Scientist: The target is a bacterial acyl carrier protein: MDNIREEIRQYILSQFLPGERSANLQDDTPLLTSGIVDSLGMLRMIGFIEQRFVIEVDAHDATVDNFERIQDIAVFIESKRATRK

The starting design is a 93-residue minibinder: SLVDKDELVDELIEIVKENFDPDSEQFRKHYEFLKRFRETGNVEDFPFFPELVEELGGYSDEKLERLLEQMAEGAFPEAVVLLYYILKERAEQ

Predicted structure:
Amino acid sequence: MDNIREEIRQYILSQFLPGERSANLQDDTPLLTSGIVDSLGMLRMIGFIEQRFVIEVDAHDATVDNFERIQDIAVFIESKRATRK
Amino acid sequence: SLVDKDELVDELIEIVKENFDPDSEQFRKHYEFLKRFRETGNVEDFPFFPELVEELGGYSDEKLERLLEQMAEGAFPEAVVLLYYILKERAEQ
């Protein structure tokens, strides 16, 4: 059983916040509006998510509502798995 | 078929104007990046550029075009420029 939130947290810590303590990145920490994940970071994160969780991020999915927080990303991934084609 | 560089930049400037407060730091950074890309055509100053080129190198043109649409829709102009650059380089081979 994959722990979606924890996997996303570890990816963000390793790629965008090297040296940051895990406790300082909460599930509700803003990612996009804070600048933690910028435009190129978003592109990298989509690639990670699609490969790791075997889902497809469609053109209308790459929004702040879906990607602003770890919790939002996790809900998005679960939604895509539930309707997977 | 890819639009030319100046047309792409014009479209991205409109996206930035639609999605960001013109007095914001985000607007300034996006706008200055697009101005520089129009003048130079150069993406080598991107953070993670060599890594991203390598990671994206295995994607089909169709996948890269879908990513470009995603990044434009979400207002991520630097990613759109990178994807455009990669697609343009492939078309010129």
């Amino acid at each position: 059983m994959d722990n979606i939130r924890e996997e996303i947290r570890q990816y963000i810590l390793s790629q965008f916040l090297p040296g940051e303590r895990s406790a300082n990145l909460q599930d509700d920490t803003p990612l996009l509006t804070s600048g933690i994940v910028d435009s190129l970071g978003m592109l990298r994160m989509i690639g990670f998510i699609e490969q790791r969780f075997v889902i497809e991020v469609d053109a209308h999915d790459a929004t702040v509502d879906n990607f602003e927080r770890i919790q939002d990303i996790a809900v998005f991934i679960e939604s895509k798995r539930a309707t997977r084609k | 078929s890819l639009v030319d560089k100046d047309e792409l930049v014009d479209e991205l400037i409109e996206i930035v104007k639609e999605n960001f407060d013109p007095d914001s730091e985000q607007f300034r950074k996006h706008y200055e990046f697009l101005k520089r890309f129009r003048e130079t055509g150069n993406v080598e100053d991107f953070p993670f550029f060599p890594e991203l080129v390598e990671e994206l190198g295995g994607y089909s043109d169709e996948k890269l075009e879908r990513l470009l649409e995603q990044m434009a829709e979400g207002a991520f102009p630097e990613a759109v420029v990178l994807l455009y650059y990669i697609l343009k380089e492939r078309a010129e081979q």

Where do they meet?

Colleague: The target offers a mostly helical site, with hydrophobic Leu40, Met42 and Leu43 flanked by Ser39, Arg44, Glu50 and a stretch around Ala59. The binder covers it mainly with helices 3, 4 and 5 and nearby loops. All structures and binding effects discussed here are computed, not measured.

Scientist: Each variant builds on the incumbent, the best design so far. What about F76V? The binder's loop residue Phe76 rests against target Ser39 and Met42.

Colleague: It comes out far behind in the prediction, with no reliable docking arrangement. Valine probably cannot fill the space the ring occupies.

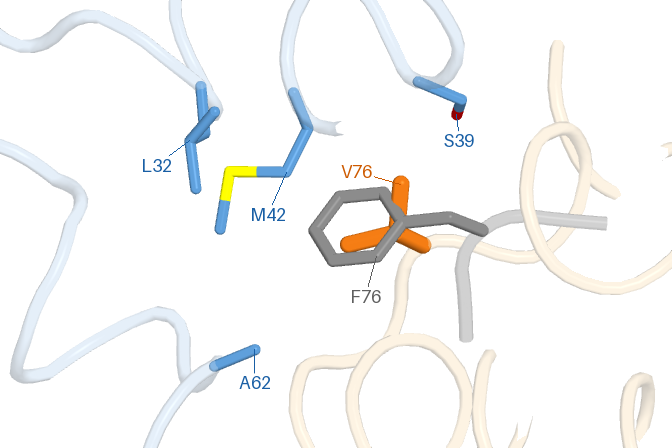
F76V near target Leu32, Ser39, Met42 and Ala62, with the old side chain gray, the new one orange and target residues blue. Throughout, dashed lines are the polar contacts of just the one model drawn; only those that persist from model to model count as bonds in the text.

Scientist: And L83D, where the binder's helix 5 touches target Leu43?

Colleague: The predicted effect is strongly negative, and the binder's placement becomes uncertain. A carboxylate beside a leucine likely gives up water without gaining a partner.

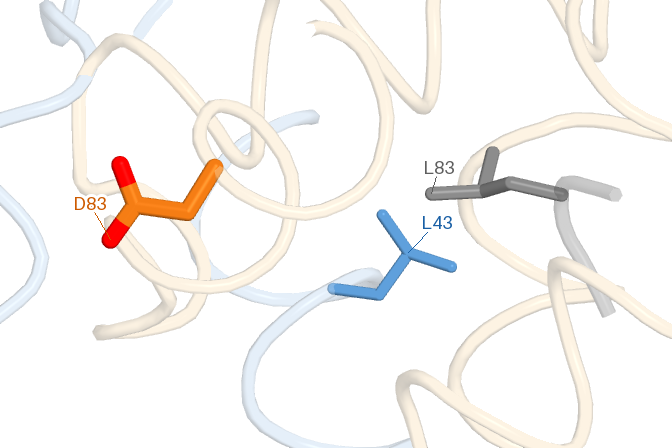
L83D beside target Leu43.

Scientist: Binder Gln70, in helix 4, hydrogen-bonds to the backbone of target Val57 and contacts Asp58 and Ala59. What does Q70H do?

Colleague: It is predicted to bind worse. Histidine contacts target Ala59 and Ala62 and bonds to their backbones instead. The rigid ring may suit this spot less than a flexible amide.

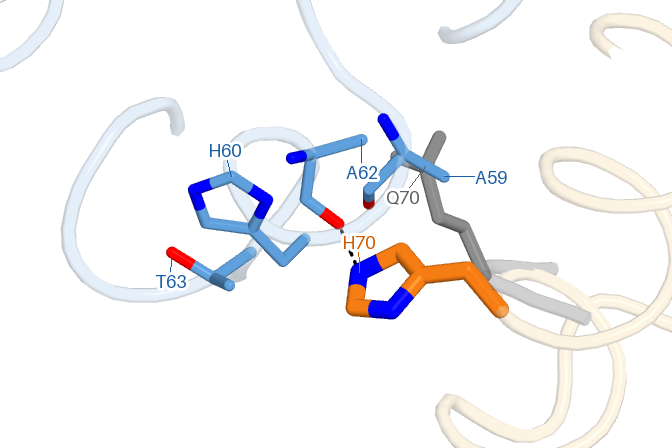
Q70H with target Ala59, His60, Ala62 and Thr63.

Scientist: F48G removes a binder loop ring that only grazes target Gln15 and Arg44. Does it matter?

Colleague: It is predicted to be harmless, and the incumbent stays. Glycine skims target Leu40 and Arg44, while binder Phe49 gains the Leu40 contact that Phe46 and Glu78 lose. The ring apparently contributes little.

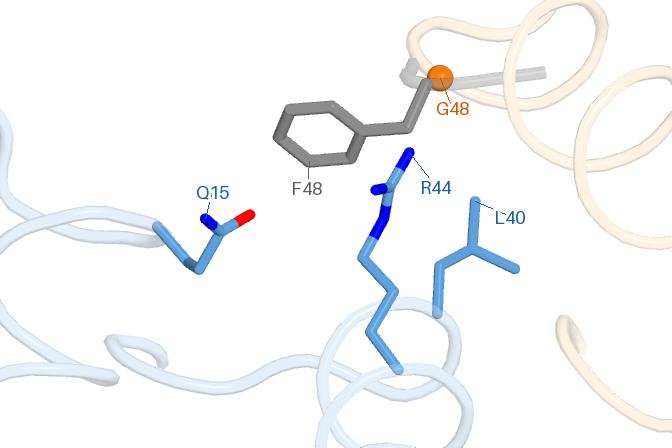
F48G near target Gln15, Leu40 and Arg44.

Scientist: What about Q70Y, replacing the glutamine that bonds to target Val57?

Colleague: That comes out behind in the prediction. Tyrosine keeps contact with target Ala59 but makes no backbone hydrogen bond, so its added bulk seems a poor trade.

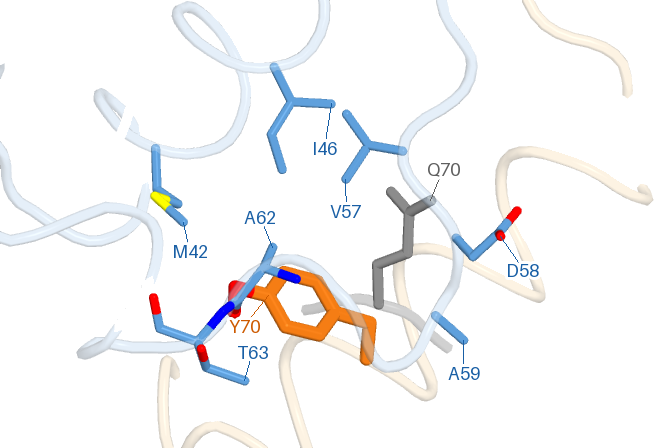
Q70Y among target Met42, Ile46, Val57, Ala59 and Ala62.

Scientist: Binder Met71, in helix 4, lies against target Met42 and Leu43. How does M71A fare?

Colleague: It is predicted to be very harmful, and no dependable complex emerges. Alanine presumably leaves a hollow over the hydrophobic patch.

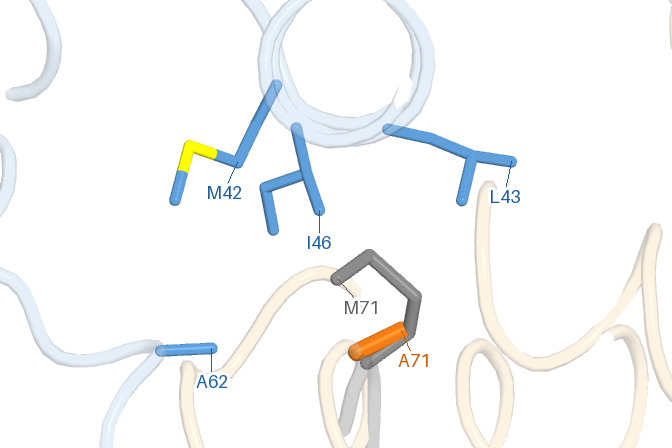
M71A with target Met42, Leu43, Ile46 and Ala62.

Scientist: K63N changes the binder's helix 4 lysine, which forms a salt bridge with target Glu50.

Colleague: The predicted effect is negative, and the docking is uncertain. Asparagine is shorter and neutral, so losing the charge pair is the likely cost.

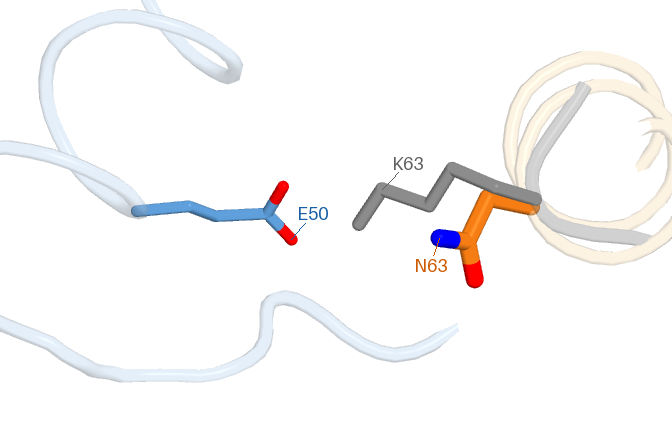
K63N beside target Glu50.

Scientist: And A79V? That alanine in the binder's helix 5 sits against target Ser39 and Leu43.

Colleague: It is predicted to bind much worse, with no convincing placement. The fit is probably too tight for a branched side chain, and valine also favors helices less.

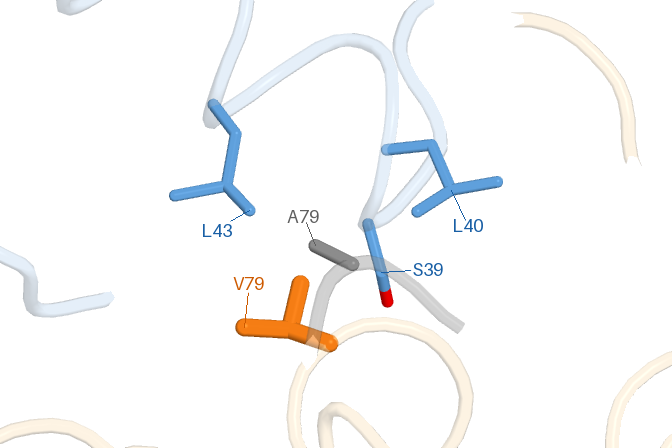
A79V with target Ser39, Leu40 and Leu43.

Scientist: Its binder neighbor Glu78 hydrogen-bonds to target Ser39 and contacts Leu40 too. What happens with E78Y?

Colleague: The variant falls far behind in the prediction, without a trustworthy binding arrangement. A large ring may crowd the serine where a carboxylate can accept its hydrogen bond.

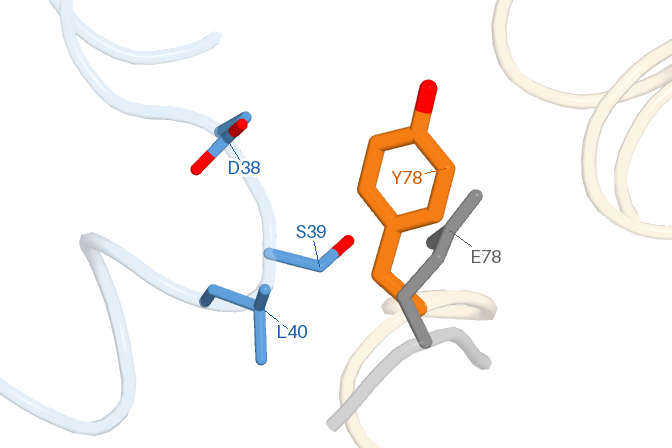
E78Y near target Asp38, Ser39 and Leu40.

Scientist: What about L82R, where the binder's helix 5 leans on target Leu40?

Colleague: It is predicted to be severely harmful, leaving the complex poorly defined. Arginine likely brings charge to a hydrophobic contact, and the target's nearby Arg44 could repel it.

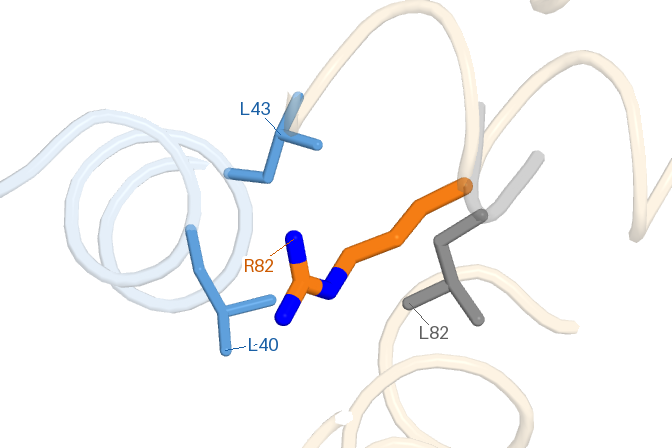
L82R with target Leu40 and Leu43.

Scientist: Binder Arg66, in helix 4, has no consistent contact with the target. What does R66A do?

Colleague: It comes out far ahead in the prediction and becomes the incumbent. Alanine only brushes target Ala59, but other contacts shift. Binder Tyr59 meets target Glu50, Lys63 bonds to the target's Val57 backbone, and Leu67 reaches target Ala59. Meanwhile, binder Met71 loses Leu43 and Glu78 loses Ser39. Removing a long side chain may let helix 4 seat better.

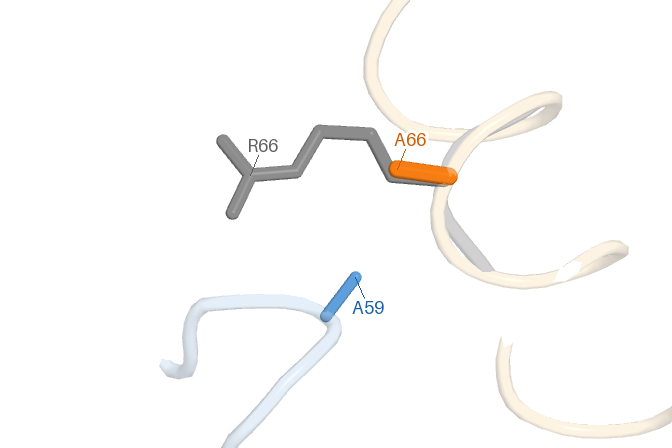
R66A beside target Ala59.

Scientist: With Ala66 in place, consider E55Q. Glu55, in the binder's helix 3, has a salt bridge to target Arg44.

Colleague: It is predicted to be helpful, so the incumbent now carries R66A+E55Q. Glutamine bonds to the backbone of target Leu43 and lies against Gly47. Binder Leu52, Leu67 and Met71 all gain contact with Leu43, while Gln70 leaves target Ala59. An amide can donate a hydrogen bond as a carboxylate cannot, and that, with the fuller packing, plausibly outweighs the salt bridge.

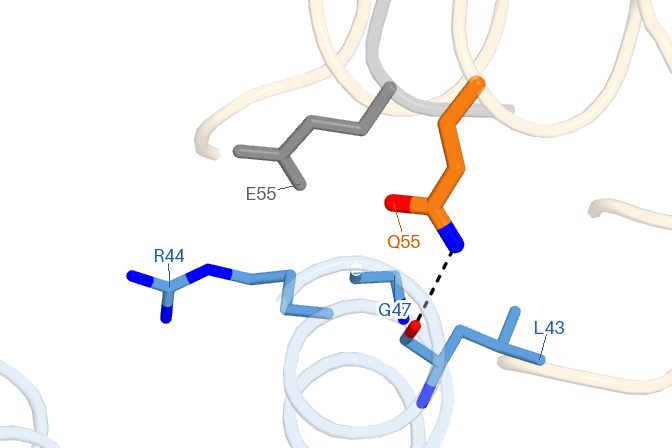
E55Q with target Leu43, Arg44 and Gly47.

Scientist: Binder Phe48 now rests on target Arg44. How about F48N?

Colleague: The predicted effect is neutral, so it is not kept. Asparagine retains that contact and adds a hydrogen bond to Arg44, which may be worth little where water competes.

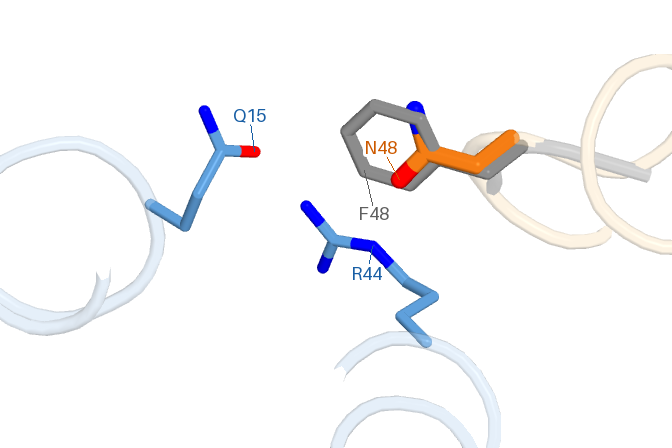
F48N near target Gln15 and Arg44.

Scientist: In this incumbent, binder Gln70 contacts target Ala62. What of Q70F?

Colleague: It is predicted to bind worse. The ring reaches target Met42, Ala62, Thr63 and Val64. Binder Leu56, Ala66 and Phe76 gain contacts too, but Leu67 loses target Leu43 and Ala59, and Met71 loses Ala62. As with histidine and tyrosine, a ring here may disturb how helix 4 sits.

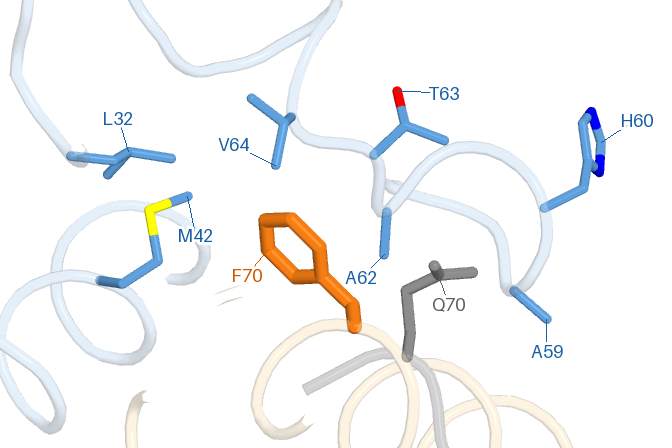
Q70F among target Met42, Ala59, Ala62, Thr63 and Val64.

Scientist: E65R reverses a charge in the binder's helix 4, at a residue with no lasting target contact.

Colleague: It comes out level in the prediction and is not adopted. Arginine finds no steady partner either, probably because it faces solvent.

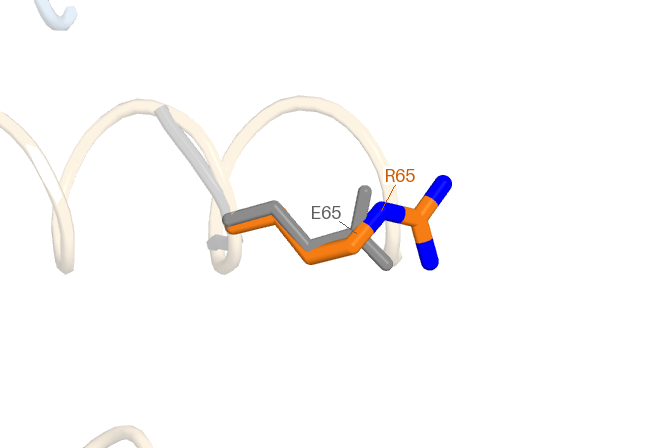
E65R, with no target residue close enough to draw.

Scientist: And E39R? Glu39, in the binder's helix 2, also makes no persistent target contact.

Colleague: Predicted binding is essentially unchanged, and the incumbent stands. Arginine likewise stays clear of the target, apparently too distant to matter.

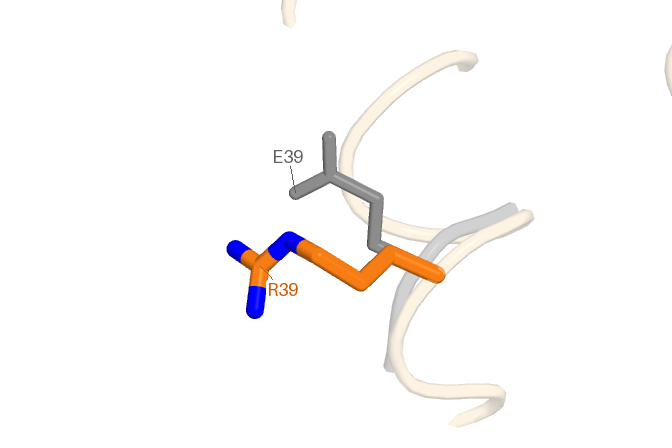
E39R, with no target residue within drawing range.

Scientist: Binder Lys63 now pairs with target Glu50 and Glu56 and bonds to the Val57 backbone. What does K63V do?

Colleague: It is predicted to be harmful. Valine merely grazes target Ala59, and binder Tyr59 loses Glu50. Like asparagine, it lacks the reach and positive charge this acidic patch seems to need.

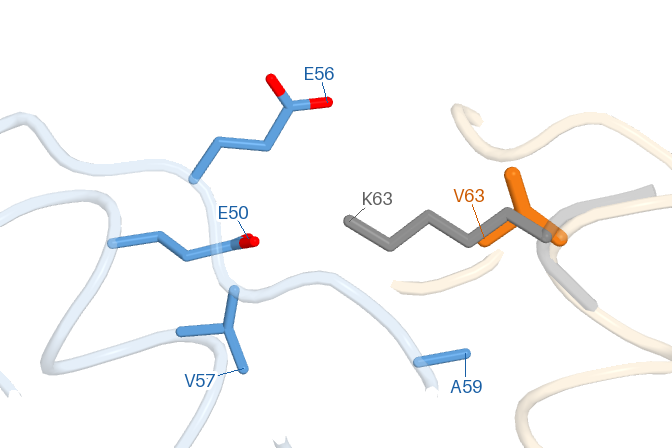
K63V with target Glu50, Glu56, Val57 and Ala59.

Scientist: What about F48E, replacing the binder ring that lies on target Arg44?

Colleague: The prediction is about even, so phenylalanine stays. Glutamate contacts target Leu40 and Arg44 without forming a salt bridge. Together with glycine and asparagine, this suggests a tolerant edge position.

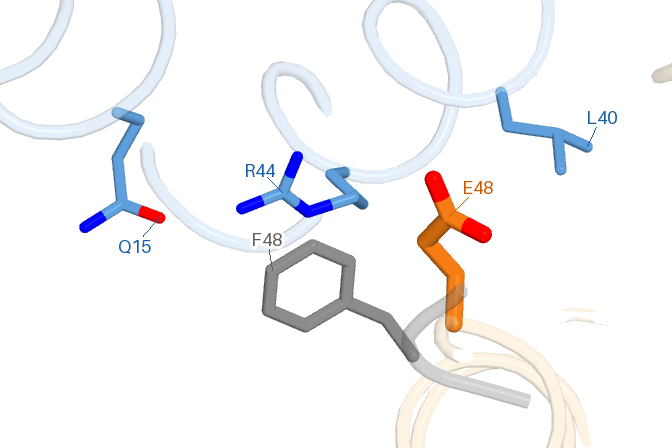
F48E near target Gln15, Leu40 and Arg44.

Scientist: Which design is best overall?

Colleague: The one with R66A+E55Q, which is predicted to bind far better than the start and has a confidently modelled interface: SLVDKDELVDELIEIVKENFDPDSEQFRKHYEFLKRFRETGNVEDFPFFPELVEQLGGYSDEKLEALLEQMAEGAFPEAVVLLYYILKERAEQ

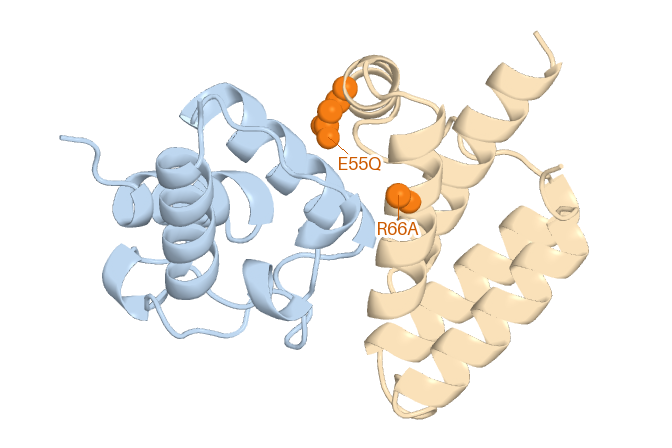
The final complex, with the target pale blue, the binder pale orange and side chains that differ from the start as orange spheres.

Scientist: So what does this target want from a binder?

Colleague: The predictions favor close hydrophobic cover of target Leu40, Met42 and Leu43. On the binder, that means a large side chain like Phe76, a long nonpolar Met71, a small Ala79 and leucine at 82, supported by Leu52 and Leu67. Leu83 also seems worth keeping, although it is not among the final contacts.

Around that core, they favor binder Lys63 facing target Glu50 and Glu56, Gln55 bonding to the Leu43 backbone, and Glu78, which bonds to Ser39 again in the final model. Alanine is preferred to arginine at binder position 66, while positions 39, 48 and 65 tolerate the substitutions tried.

They disfavor charge at binder positions 82 and 83, shrinking 71 or 76, enlarging 79, removing the positive charge at 63, and rings at 70 or 78.